# Side chains at the interface of a minibinder and a starvation-inducible DNA-binding protein

Target, a starvation-inducible DNA-binding protein from the Bacteroidota/Chlorobiota group: MDIETLNGVSTMEVNIGITEENREKIAEGLSKVLADSYLLYLKTHNYHWNVTGELFHQLHEQFEEQYTELAEAIDEIAERIRAIGFRAPGSFKEFNELTSIEEDVDQPKAKEMVKRLAKANEQVIRTAREALKPANEAEDEATIDLLTERLTVHSKTAWMLRSHLED

Starting binder, 68 residues: SEEDEEEERRRERLLEELIEFLDFFQEELANSTSPENRDLFELDIDVFEILIENAIRALERIRARRAQ

The site on the target is mostly helical. Ile125, Ile144, Thr148, Leu151, Thr152, Ser155 and Trp159 offer packing surface, flanked by charged residues such as Glu141, Asp145 and Arg162. The binder presents two helices, with Phe21, Phe24 and Phe25 on helix 1 and Leu40, Leu43, Val47, Phe48 and Leu51 on helix 2. All structures and binding outcomes here come from computation, not measurement. Every substitution is made in the binder, on the running best.

## Helix 2 and the surface around target Arg162

The first variant carries D44A, and the modelled interaction gets much stronger. Asp44, in the middle of helix 2, forms a salt bridge with target Arg162, whereas alanine only grazes target Ser155. Binder Leu40 now also reaches target Ala158 and Trp159, and binder Asn37 packs against Arg162. A carboxylate is costly to bury, so removing it probably lets the surfaces close more snugly. This variant becomes the running best.

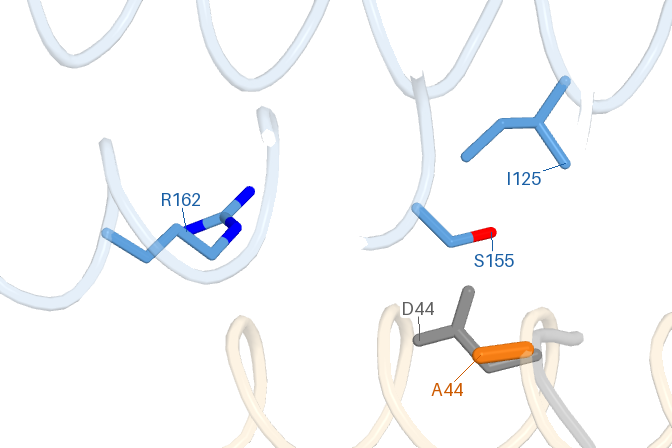
D44A beside target Ile125, Ser155 and Arg162, with the old side chain gray, the new one orange and target residues blue. Dashes in these pictures mark polar contacts in a single prediction; some don't hold up in repeat predictions, and the text doesn't count them.

With F24M, N37E and L43Q, the modelled interaction weakens sharply. In the running best, Phe24 rests on target Trp159, Asn37 hydrogen-bonds to target Glu166, and Leu43 packs against target Ile125 and Arg126. The variant has no reliable pose, but a lost ring, an acid facing an acid and a polar group on a packing surface are all plausible costs.

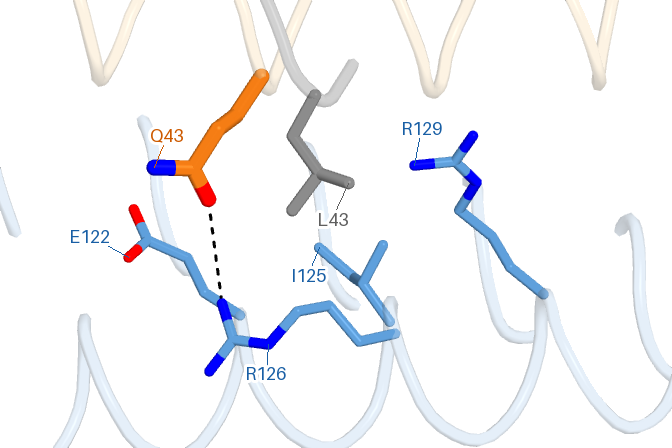
L43Q with target Glu122, Ile125, Arg126 and Arg129.

Combining E36I, L51F and R57K also makes the modelled interaction far weaker. Glu36 and Arg57 only brush the target, while Leu51 sits against target Thr148 and Leu151. A rigid ring may fit poorly there, though the model cannot place this variant with confidence.

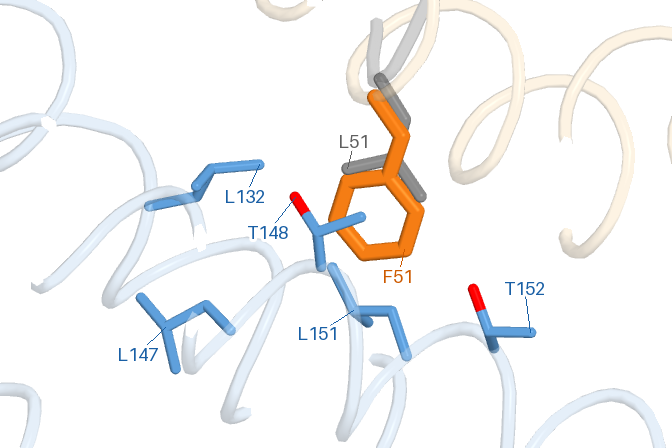
L51F laid onto the earlier design's pose, near target Thr148, Leu151 and Thr152.

E16A, E36D and L40F together strengthen the modelled interaction. Position 16 makes no lasting contact before or after. Where Glu36 skims target Arg162, the shorter Asp36 forms salt bridges with both Lys119 and Arg162. Phe40 covers the same target residues as leucine (Glu122, Ala158, Trp159 and Arg162) with a broader face. Binder Asn37 also gains a hydrogen bond to Arg162, and binder Asp46 pairs with target Arg129. Better charge pairing and fuller packing may both contribute, and all three substitutions are carried forward.

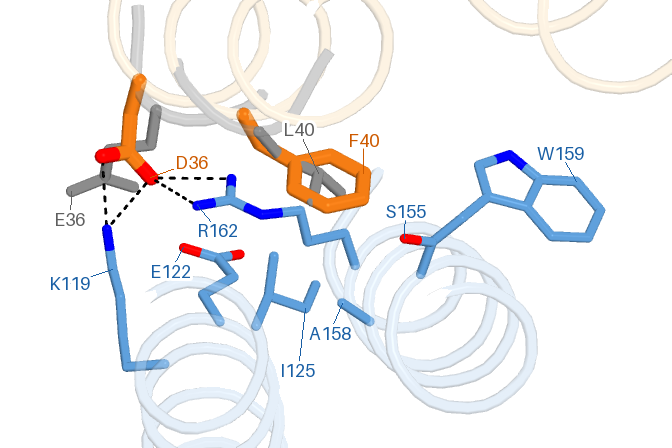
L40F and E36D with target Lys119, Glu122, Ala158, Trp159 and Arg162.

## The rim and the packed centre

D23E leaves the modelled interaction essentially unchanged. Neither acid at this helix 1 position keeps contact with the target. Elsewhere, binder Arg11 gains a salt bridge to target Glu141 and binder Asp46 loses its own to target Arg129. The running best keeps Asp23.

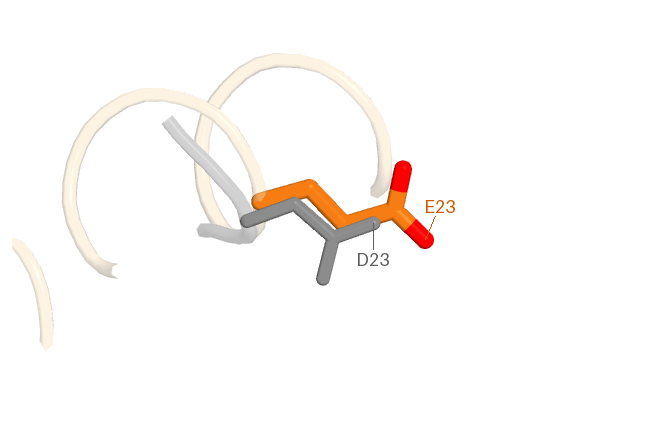
D23E, with no target residue close enough to be drawn.

The variant with F41W, R57A and R61I has a much weaker modelled interaction and no dependable pose. Phe41 and Arg57 lie at the fringe, but Arg61, late in helix 2, forms a salt bridge with target Glu141. Isoleucine cannot supply that charge, which is one possible reason for the loss.

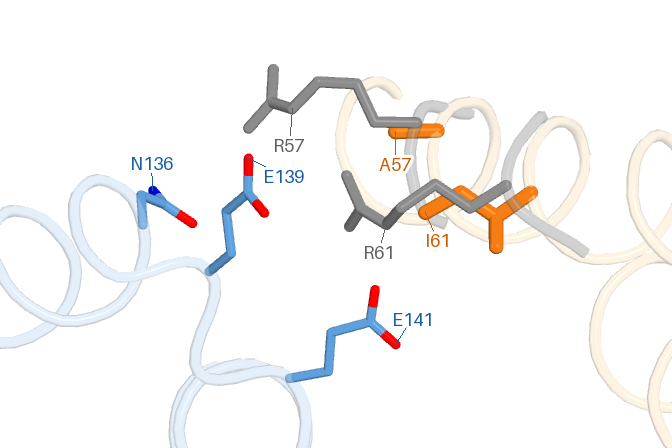
R61I and R57A near target Asn136, Glu139 and Glu141.

L18V, F24Y and F40L bring a large drop in the modelled interaction. Leu18 lightly touches target Thr148 and Thr152, and both phenylalanines pack on target Trp159. The pose becomes uncertain. Leucine at position 40 served in earlier designs, so that reversal alone is an unlikely explanation for so large a change.

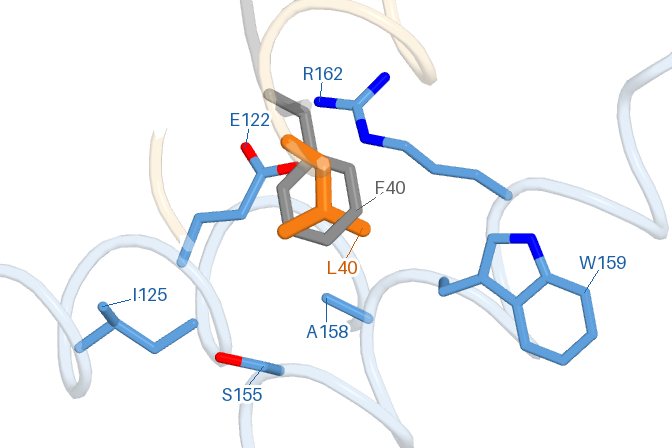
F40L among target Glu122, Ala158, Trp159 and Arg162.

Under L18Q, N37Q and F48Y, the modelled interaction gets weaker. Gln37 preserves the hydrogen bonds to target Arg162 and Glu166, but Gln18 loses leucine's light contact. Phe48 packs on target Thr152 and Ser155, which Tyr48 only skims. Binder Phe21 and Phe25 lose those same target residues, suggesting that the added polar groups loosen the centre.

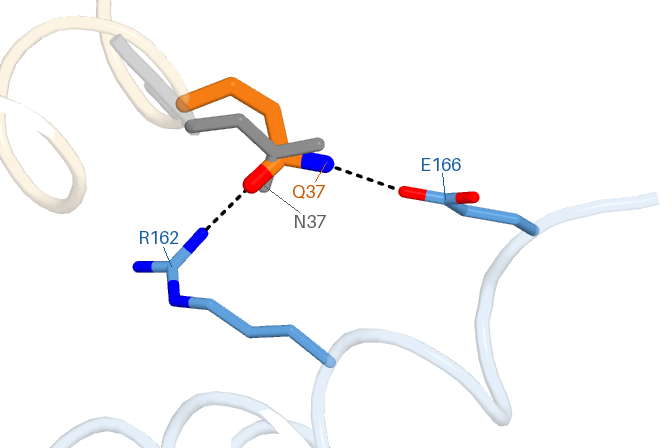
N37Q with target Arg162 and Glu166.

For D46Y, L51M and R61M, the modelled interaction is far weaker. Tyr46 packs against target Arg129 in place of a salt bridge, and Met51 keeps leucine's contacts with target Thr148 and Leu151. Met61 loses target Glu141 altogether. Because the Asp46 bridge disappears harmlessly in the D23E variant, losing Arg61 seems the likelier of the charge changes to matter.

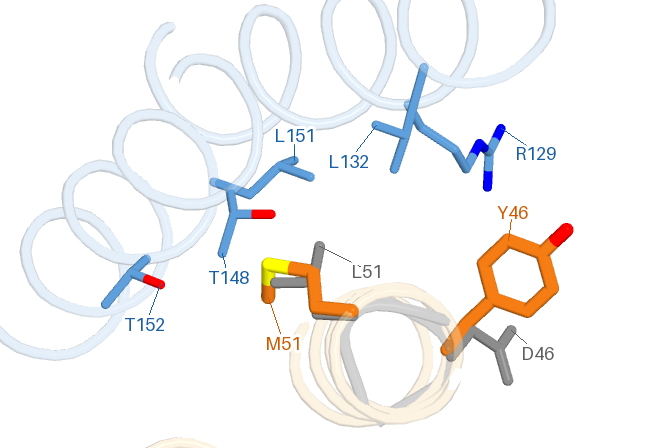
L51M and D46Y with target Arg129, Thr148 and Leu151.

F25K, I50V and A58S greatly weaken the modelled interaction, leaving no trustworthy pose. Ile50 lies against target Arg129 and Ala58 just reaches target Glu141. Phe25 packs on target Ser155 and Trp159, where lysine would put a charge into a closely packed region, a plausible source of the loss.

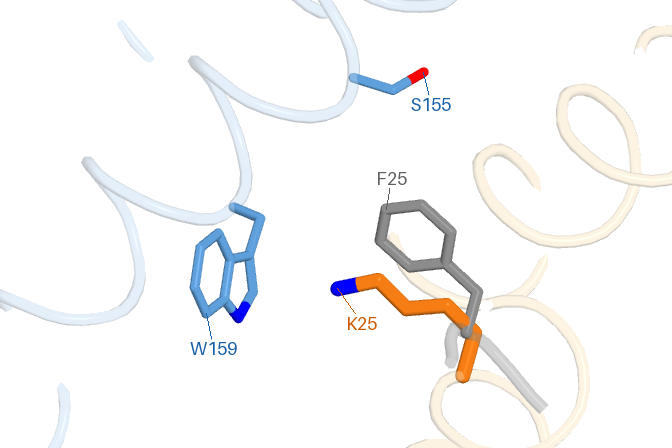
F25K beside target Ser155 and Trp159.

## The neighbourhood of target Trp159

F40W alone makes the modelled interaction much weaker. Tryptophan keeps the partners of Phe40 and adds target Ser155. However, binder Phe25 loses Ser155, binder Phe21 shifts from target Thr152 to Trp159, and binder Asn37 lets go of target Glu166. The larger ring appears to displace its neighbours, so touching more of the target need not mean fitting it better.

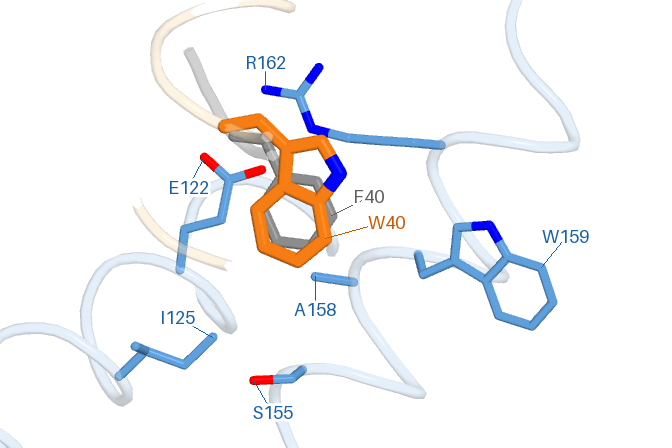
F40W among target Glu122, Ser155, Ala158, Trp159 and Arg162.

With F24M, D36R and N37Q, the modelled interaction falls steeply. Met24 still packs on target Trp159. Arg36 gives up the salt bridges to target Lys119 and Arg162 and pairs with target Asp167, while Gln37 retains only a hydrogen bond to the Arg162 backbone. Reversing the charge beside these basic residues probably disrupts the polar network.

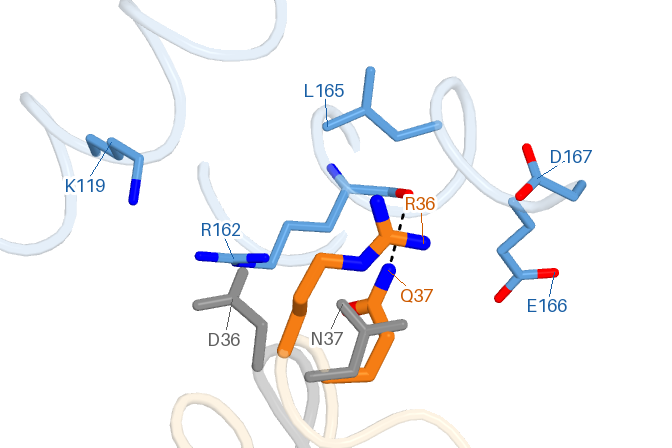
D36R and N37Q with target Lys119, Arg162, Glu166 and Asp167.

F40R, F48Y and I50Y likewise give a far weaker modelled interaction. All three replace nonpolar side chains that pack on the target, and no clear pose emerges. Arg40 would bring a positive charge close to target Arg162, although the effects of the substitutions cannot be separated.

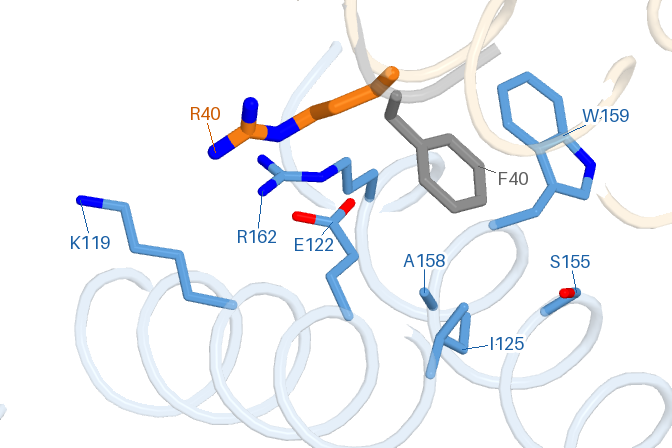
F40R near target Lys119, Glu122, Trp159 and Arg162.

## Helix 1 and the flanking charges

R10W, F21I and E27S make the modelled interaction stronger. Arg10 has no stable partner, whereas Trp10 packs against target Asp145. Phe21 rests on target Thr152, and Ile21 instead meets target Lys156, whose long side chain offers nonpolar surface. Position 27 stays clear of the target. Binder Glu17 gains a salt bridge to Lys156 and binder Leu18 settles on target Thr148, while the Asp46 bridge is lost. Helix 1 seems to seat more fully, and the three substitutions enter the running best together.

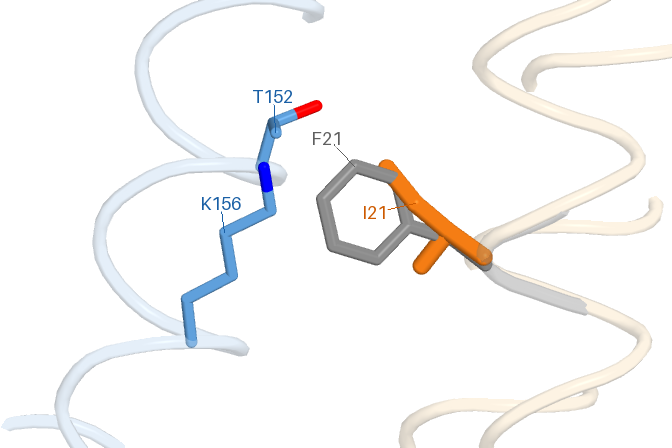
F21I with target Thr152 and Lys156.

The combination F25L, A58E and R61L weakens the modelled interaction markedly. Leu25 no longer reaches target Ser155 or Trp159, and Leu61 loses target Glu141. Glu58 replaces a barely contacting alanine with an acid close to target Asp145, while binder Trp10 and Arg11 both lose that residue. Lost packing and charge repulsion probably compound each other.

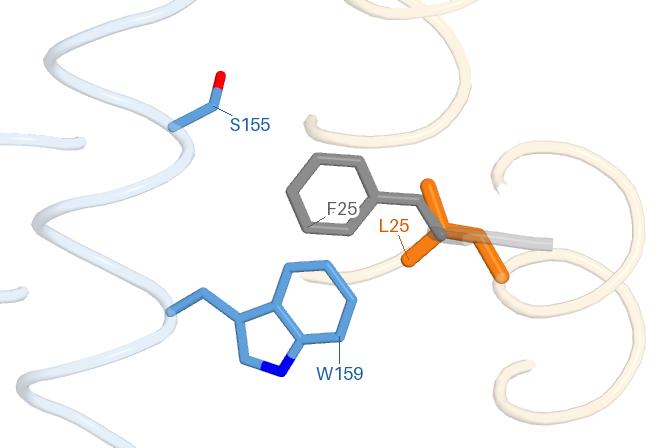
F25L beside target Ser155 and Trp159.

After F24W, F41Y and I50V, the modelled interaction is about the same. Trp24 keeps the contact with target Trp159 and extends to Lys156, while positions 41 and 50 remain marginal. These positions evidently allow some variation, which also makes I50V an unlikely cause of the earlier loss alongside F25K. The running best is unchanged.

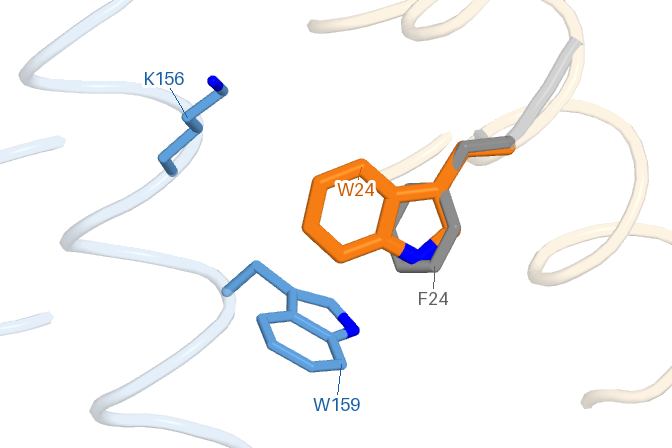
F24W with target Lys156 and Trp159.

F25N, N37D and F40Y leave the modelled interaction much weaker. Asn25 loses target Trp159 and only grazes Ser155. Asp37 forms a salt bridge with target Arg162, but faces a like charge in Glu166, formerly a hydrogen-bond partner. Tyr40 hydrogen-bonds to Ser155 yet no longer packs on Trp159. The new polar contacts apparently cannot repay the lost aromatic packing and added repulsion.

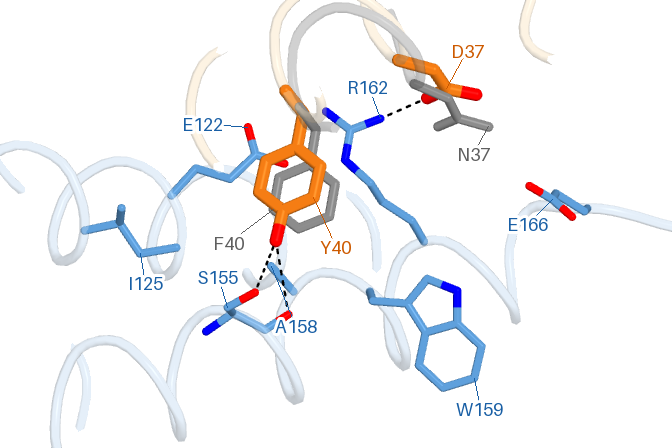
F40Y and N37D with target Ser155, Trp159, Arg162 and Glu166.

## What the target asks of a binder

The best design overall carries R10W, E16A, F21I, E27S, E36D, L40F and D44A. Its predicted interface is confident, and its modelled interaction is much stronger than that of the starting binder.

Final sequence: SEEDEEEERWRERLLAELIEILDFFQSELANSTSPDNRDFFELAIDVFEILIENAIRALERIRARRAQ

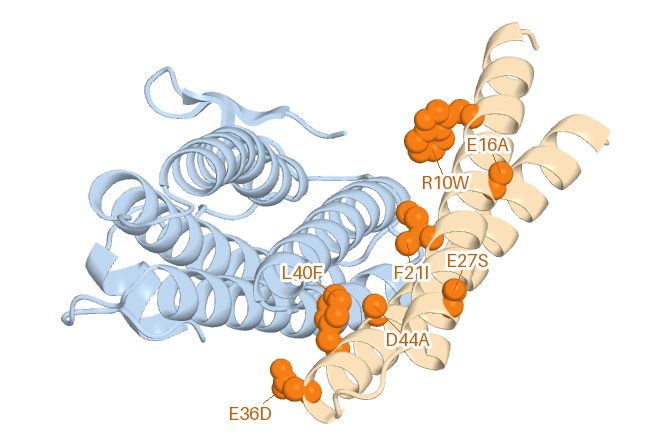
The final complex, with the target pale blue, the binder pale orange and side chains that differ from the start as orange spheres.

The predictions favor a closely fitted nonpolar centre. Binder Phe25 and Phe40 cover target Ser155 and Trp159, with phenylalanine or tryptophan at position 24 alongside. Leu43, Val47, Phe48 and Leu51 continue the packing across target Ile125, Thr148, Leu151 and Thr152. The clearest lessons come from single substitutions: position 44 does better with alanine than aspartate, even at the price of a salt bridge, and position 40 does better with phenylalanine than tryptophan.

At the edges, the predictions favor complementary partners: binder Asp36 for target Lys119 and Arg162, neutral Asn37 for Arg162 and Glu166, Glu17 for Lys156, and Arg11 and Arg61 for the acidic patch around Glu141 and Asp145. Trp10 and Ile21 accompany better seating of helix 1. Changes to avoid include replacing Phe25 or Arg61, adding hydroxyls to the central phenylalanines, and placing acids at positions 37 or 58, though this evidence comes from combined substitutions and cannot be assigned to any one of them.